Interviewer: A tyrosine on a strand of the target, a DUF3168 domain-containing protein from Rhodospirillales, sits amid several binder side chains. The target sequence is: MSPDASLAVQGAVFALLAADSGLGALIGPRLHDRRPEGAGFPHVVIGEASCLPDDSCTRAGQVHVLTLHAWSRYRGRAEAKRILAAMTAALHRQVPVLGGAHACVQARVTYGAVLDDGDGVTTHGVLRLRVVTEAITPHTT

The starting minibinder, 72 residues long, is: DERREKIEEIVELLKEFFEEEPDEEEIEKIKENLEKNGSVDVVFYNEDELVFGELDPDQMLEVLERVKRRRQ

Modelled complex:
Amino acid sequence: MSPDASLAVQGAVFALLAADSGLGALIGPRLHDRRPEGAGFPHVVIGEASCLPDDSCTRAGQVHVLTLHAWSRYRGRAEAKRILAAMTAALHRQVPVLGGAHACVQARVTYGAVLDDGDGVTTHGVLRLRVVTEAITPHTT
Amino acid sequence: DERREKIEEIVELLKEFFEEEPDEEEIEKIKENLEKNGSVDVVFYNEDELVFGELDPDQMLEVLERVKRRRQ
Repeated sequence: MSPDASLAVQGAVFALLAADSGLGALIGPRLHDRRPEGAGFPHVVIGEASCLPDDSCTRAGQVHVLTLHAWSRYRGRAEAKRILAAMTAALHRQVPVLGGAHACVQARVTYGAVLDDGDGVTTHGVLRLRVVTEAITPHTT
Repeated sequence: DERREKIEEIVELLKEFFEEEPDEEEIEKIKENLEKNGSVDVVFYNEDELVFGELDPDQMLEVLERVKRRRQ
């Protein structure tokens, strides 16, 4: 068993987004966990993640911060706004099952923005997610 | 001008109290979008609610100061 829940968290976030019908209607199958060369628009990438310990006296815990990116080339900001809202609805206050030796305690969207990307054609949505996990100890006897 | 001063105040608040939510690069993009477009669509968590919307500089300051007060 790994004390680090980062892979489990990324997998659960991907699964929640992939299963969300609202998001699927906007991006189709264009959900990625790394930026593909020549990606079609719109698309979402599960980007940067970091992790810090958050221990209790009897259990190891972690705070994970993930960044999600949406890119859109629809005229104006409406498509990116809808994608950001769909991701927020799919992730905010969710408690997904991680499997293995880890439990999700809390997932919260903390910040997001829809921004012109500087190339005059692309709109960039950013969403920051904070996920608290703790280790599941099979027995504490 | 008055609008520019408010945008600088927003940038300072983001840097001092919200640094871990928008990062340095994101703060620069927020500044540029406020300067160019007059507003930015944002989401901020405020204790028991998400604040979501297209905010001009006045609205952004109000939201950020409210969030700052609640997070003390």

How do they meet?

Designer: The binder's first strand pairs with the target strand carrying that tyrosine, Tyr111, while its second helix lies against the target's Leu115 and Val126. Every structure and binding effect here comes from computational prediction, not measurement.

Interviewer: Take F18L, P22V, V43H and F52I. Pro22 touches the target's Tyr111, Val43 pairs with its Gly112, Phe52 grazes it, and Phe18 has no steady contact. How well does this bind?

Designer: Probably less well than the start, which stays. Val22 and His43 keep the old contacts, while Ile52 has no steady partner. The contacts identify no culprit.

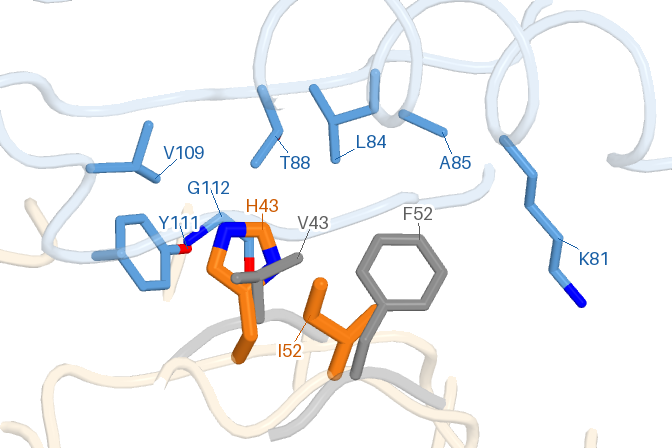
V43H and F52I near the target's Leu84 and Gly112, with old side chains gray, new ones orange and target residues blue. In every panel, a dashed line is a polar contact in that particular model; the text goes by what most predictions agree on, which may be fewer bonds.

Interviewer: Next come K29I, I30W, S39W and V43N. The old residues meet the target's Asp117, Tyr111, Arg77 (faintly) and Gly112, respectively. Which way does affinity move?

Designer: Sharply downward in the prediction, with no reliable bound arrangement. Two tryptophans may be too bulky, but none of the replacements is isolated.

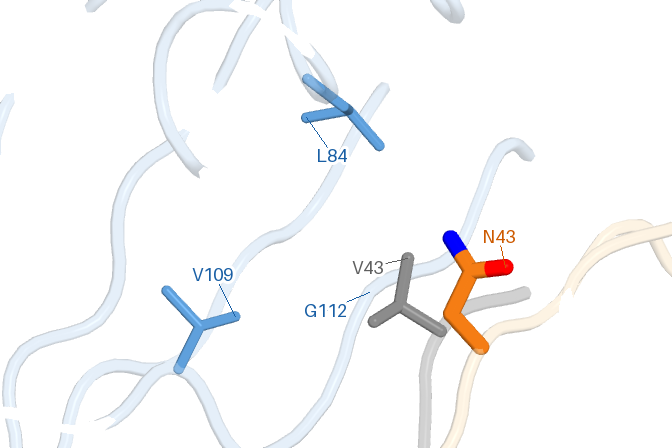
V43N beside the target's Leu84, Val109 and Gly112.

Interviewer: Characterise K29E alone. Lys29 rests on the target's Leu115, forms a salt bridge with Asp117 and hydrogen-bonds to His124.

Designer: Predicted binding is greatly impaired. Glu29 still touches Leu115 but brings negative charge close to Asp117, so repulsion is the likely cause.

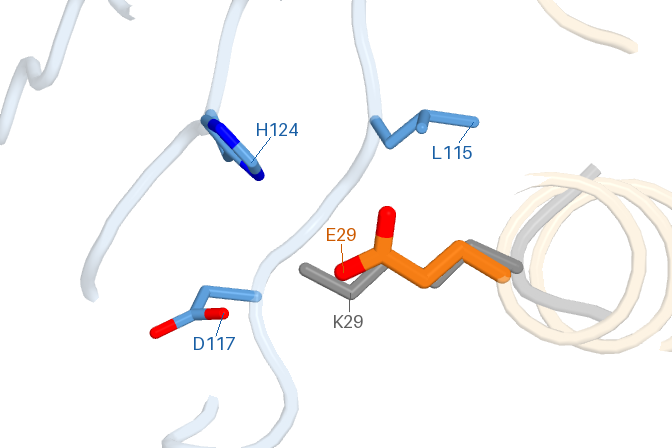
K29E with the target's Leu115, Asp117 and His124.

Interviewer: Asn33 touches the target's Leu115 and Asp116, hydrogen-bonding to the latter's backbone. How does N33I bind?

Designer: Probably better, and it becomes the best design so far. Ile33 packs against Leu115, which the binder's Glu26 now reaches too. Lys29 loses its links to Asp117 and His124, and Asn37 its bond to Asp116, so hydrophobic cover for the leucine seems worth more than those polar contacts.

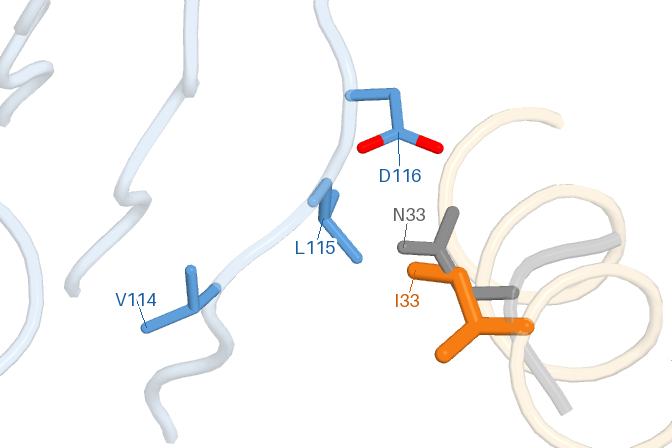
N33I with the target's Val114, Leu115 and Asp116.

Interviewer: Where does affinity go with D23P, E25K and V43A? Asp23 brushes the target's Arg128, Glu25 has no steady partner, and Val43 lies on Gly112.

Designer: Far downward, as modelled. Ala43 keeps the strand pairing, but the binder's Glu21 and Pro22 leave Tyr111, and Glu26 loses its salt bridge to Arg128. Removing acids near that arginine may matter, as may stiffening the loop.

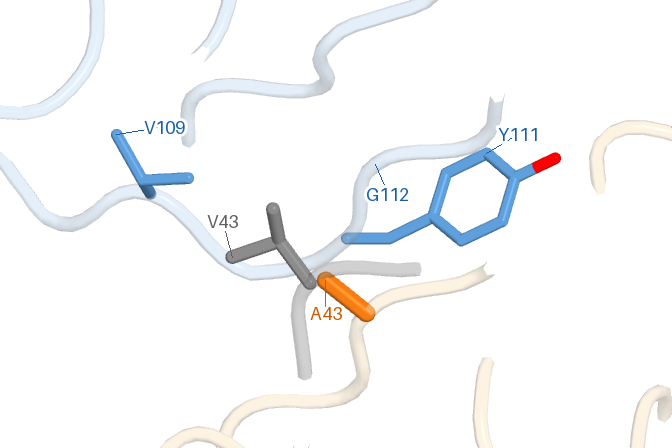
V43A with the target's Val109, Tyr111 and Gly112.

Interviewer: What about D1S, E9R and P22V? Only Pro22 has a steady contact, with the target's Tyr111.

Designer: Predicted binding improves, and all three carry forward. Val22 stays on Tyr111, the binder's Asp23 gains a salt bridge to Arg128, and Glu26 hydrogen-bonds to Tyr111. The loop may settle better without proline, though the distant replacements could contribute.

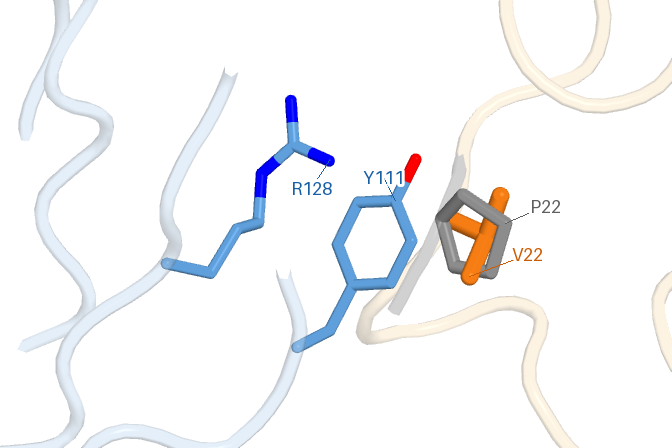
P22V with the target's Tyr111 and Arg128.

Interviewer: Now R4E, F17Y and K29Q. Arg4 and Phe17 lack steady contacts; Lys29 touches the target's Leu115 and bonds to the Asp116 backbone. How well does it bind?

Designer: Probably about as well as before, so these are not adopted. Gln29 drops the hydrogen bond but keeps Leu115, suggesting that positive charge is dispensable here.

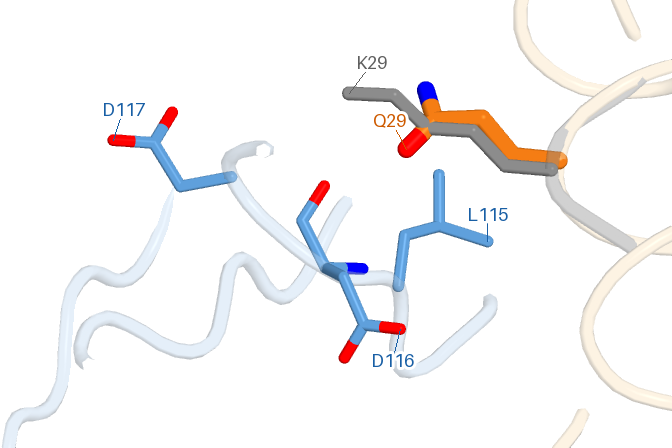
K29Q with the target's Leu115, Asp116 and Asp117.

Interviewer: Glu21 and Val22 both touch the target's Tyr111, Glu21 also bonds to Arg128 through its backbone, and Val43 sits on Gly112. Which direction with E21S, V22A and V43W?

Designer: Downward, by prediction. Trp43 adds contacts with the target's Lys81, Leu84, Ala113 and Val114, but the smaller loop residues release Tyr111, and the Asp23 salt bridge goes. The new packing apparently cannot repay those losses.

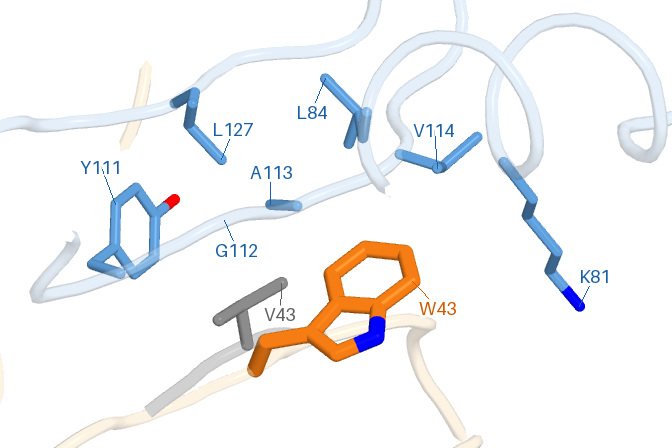
V43W with the target's Lys81, Leu84, Gly112 and Val114.

Interviewer: Characterise L50V. Leu50, on the binder's second strand, touches the target's His92 and Val109.

Designer: Binding is predicted to be impaired. Val50 keeps only His92, presumably being too short to reach Val109.

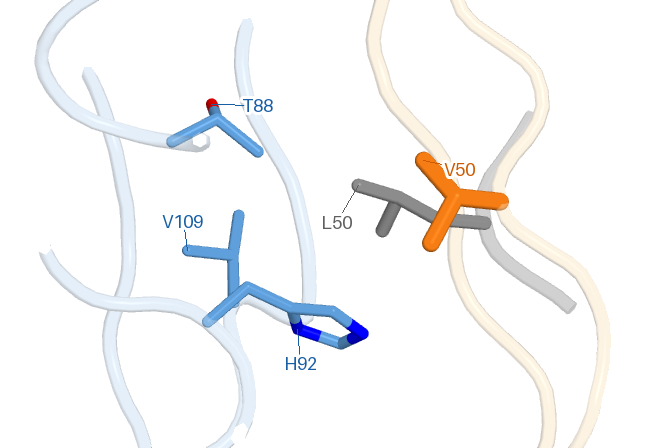
L50V with the target's Thr88, His92 and Val109.

Interviewer: How does the binder fare with E21G, I30L and V43F? Glu21 meets the target's Tyr111 and Arg128, Ile30 skims Tyr111 and Leu115, and Val43 covers Gly112.

Designer: Probably far less well. Leu30 packs on Leu115 and Phe43 reaches Leu84, Val109 and Tyr111. Yet Gly21 holds nothing, Val22 leaves Tyr111, and Asp23 loses Arg128. A floppier loop or a bulky ring could be displacing these contacts.

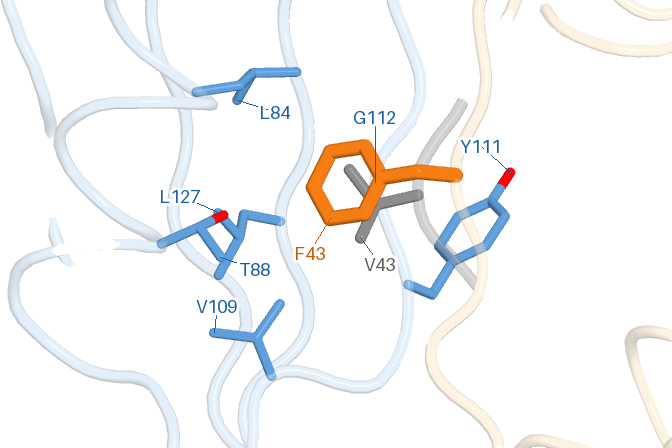
V43F with the target's Leu84, Val109, Tyr111 and Gly112.

Interviewer: And affinity with I30R, I33T and L50F? Ile30 lightly touches the target's Leu115, Ile33 packs against it, and Leu50 meets His92 and Val109.

Designer: It is predicted to plunge, and no dependable complex emerges. Polar residues near Leu115 or crowding at position 50 could be responsible.

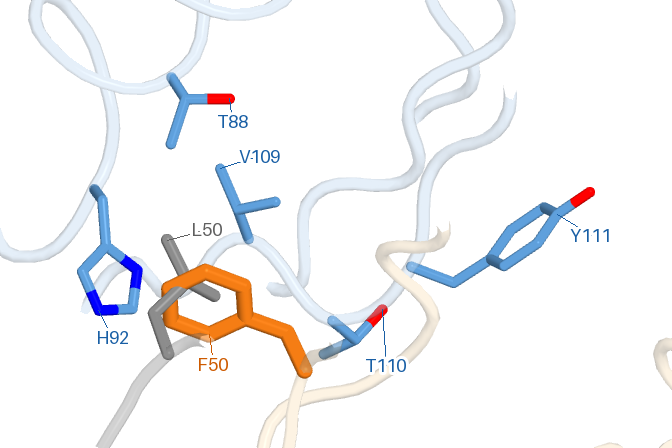
L50F laid onto the earlier design's pose, near the target's His92 and Val109.

Interviewer: Characterise K29N, I33V and V43S. Lys29 and Ile33 share the target's Leu115, and Val43 pairs with Gly112.

Designer: Strongly impaired binding is expected. Leu115 stays covered and Ser43 adds a hydrogen bond to the Gly112 backbone, but the binder's Asp23 loses Arg128, and Glu26 loses Val126 and its bond to Tyr111. Shorter side chains may let the helix shift.

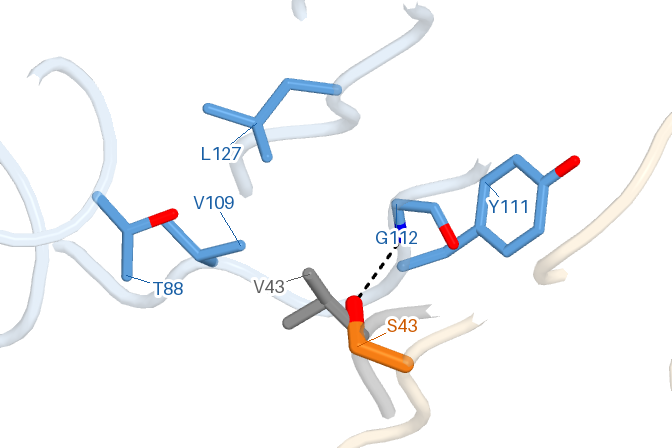
V43S with the target's Val109, Tyr111 and Gly112.

Interviewer: Consider V22N, I30Y, D41E and Y45E. Val22 touches the target's Tyr111 and Ile30 grazes it. Asp41 binds Lys81 and Val114, while Tyr45 meets His92, Arg108 and Thr110. How well does this bind?

Designer: Probably much less well, with no convincing placement on the target. Both ends of the paired strand change, and the broad ring at 45 is gone, but blame cannot be apportioned.

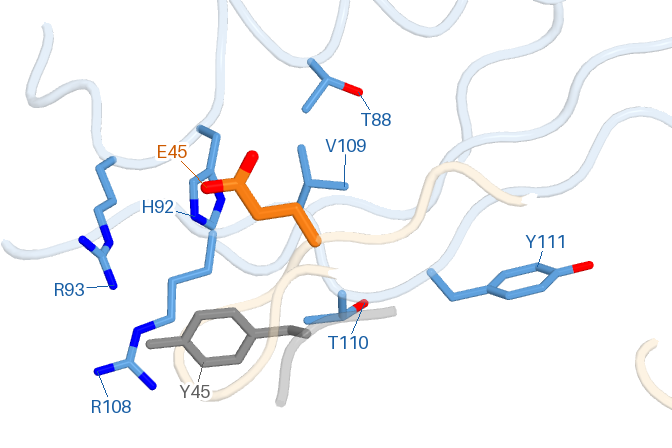
Y45E laid onto the earlier design's pose, near the target's His92, Arg108 and Thr110.

Interviewer: Which way with I33N, L50A and F52I? Ile33 packs on the target's Leu115, Leu50 on His92 and Val109, and Phe52 on Leu84 and Ala85.

Designer: Steeply downward in the model. Asn33 brings back the polar network around the target's Asp116 and Asp117, but Ala50 and Ile52 make no steady contact. Earlier steps suggest that both reverting 33 and shortening 50 carry a cost.

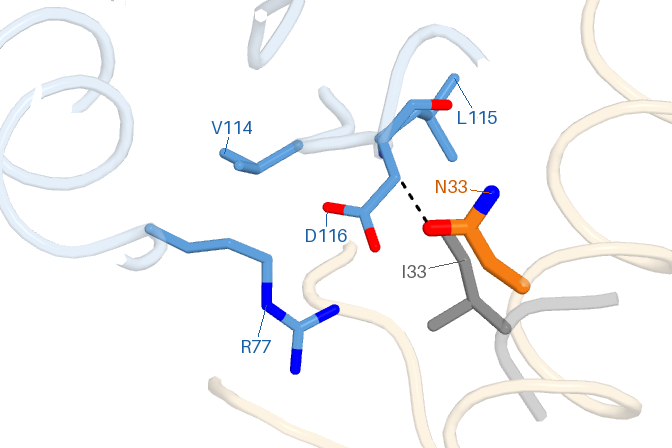
I33N with the target's Val114, Leu115 and Asp116.

Interviewer: Characterise E26M, I33T and E54I. Glu26 bonds to the target's Tyr111 and Arg128 and touches Leu115 and Val126. Ile33 rests on Leu115; Glu54 just brushes Lys81.

Designer: Predicted binding is severely impaired, leaving no trustworthy pose. Methionine cannot reproduce glutamate's salt bridge, a plausible cause, though the other replacements may contribute.

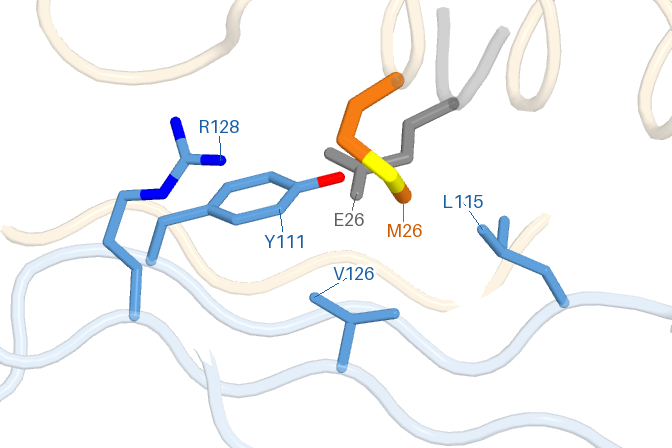
E26M with the target's Tyr111, Leu115, Val126 and Arg128.

Interviewer: Val51, in the binder's second strand, has no steady target contact. How does V51P bind?

Designer: Probably far less well. Pro51 makes no contact either, yet the binder's Glu21 and Val22 leave Tyr111, and Phe17 and Phe18 move onto it. Proline lacks a backbone NH, so it may distort the sheet supporting the interface.

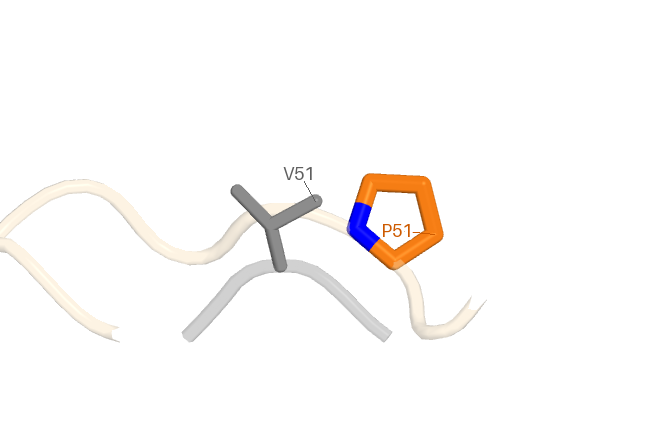
V51P, with no target residue close enough to be drawn.

Interviewer: Where does affinity move with F17Y, K29Q, V43A and F52I? Phe17 has no steady partner, Lys29 meets the target's Leu115 and Asp116, Val43 its Gly112, and Phe52 its Leu84 and Ala85.

Designer: Upward, according to the prediction, and all four are kept. Gln29 retains Leu115 and Ala43 the backbone pairing, while Tyr17 and Ile52 have no steady contacts. These local changes don't explain the gain. Each replacement appeared in an earlier step that brought no improvement, so context seems to matter.

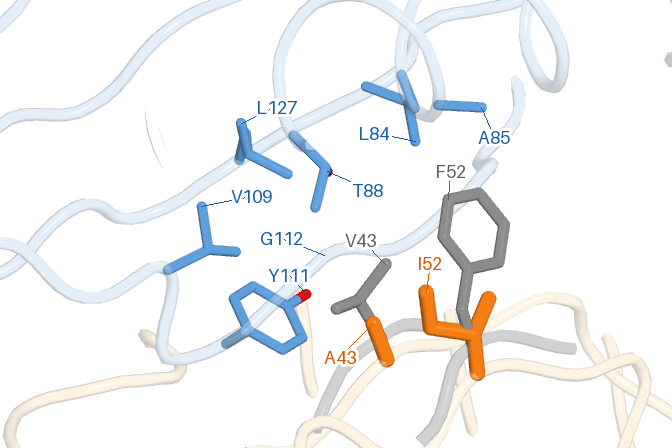
V43A and F52I with the target's Leu84, Ala85, Val109 and Gly112.

Interviewer: Which design is best overall?

Designer: That one, combining D1S, E9R, F17Y, P22V, K29Q, N33I, V43A and F52I. It is predicted to bind far better than the start, with a confidently modelled interface. Its sequence is: SERREKIERIVELLKEYFEEEVDEEEIEQIKEILEKNGSVDVAFYNEDELVIGELDPDQMLEVLERVKRRRQ

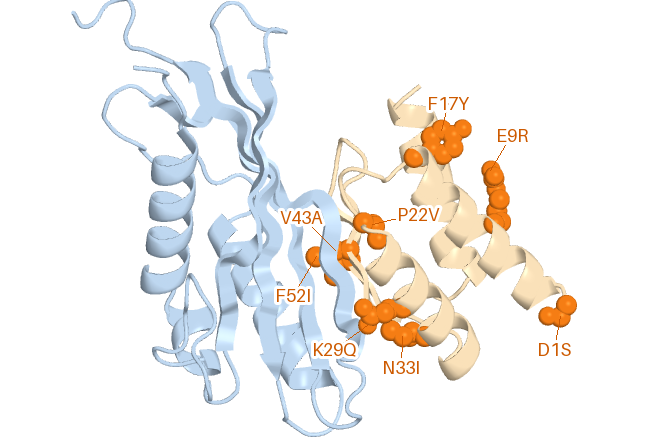
The whole final complex, with the target pale blue, the binder pale orange and side chains that differ from the start as orange spheres.

Interviewer: What does this target want from a binder?

Designer: The predictions favor a strand whose backbone at binder positions 41, 43 and 45 pairs with the target's Val114, Gly112 and Thr110. Alanine suffices at 43, while tyrosine at 45 covers the target's His92 and Arg108. Binder residues Glu21, Val22, Glu26 and Phe44 surround Tyr111. Hydrophobic isoleucine at 33 suits the target's Leu115, and leucine at 50 has the reach for Val109.

Acids face the target's basic residues: Glu20 meets Arg130, Asp23 and Glu26 meet Arg128, Asp41 meets Arg77 and Lys81, and Glu54 also meets Arg77. The predictions disfavor an acid at binder position 29, a shorter side chain at 50 and proline at 51. Less certainly, they argue against bulky residues at 30 or 43, and against combinations that pull the loop at 21 to 23 away from Tyr111 and Arg128.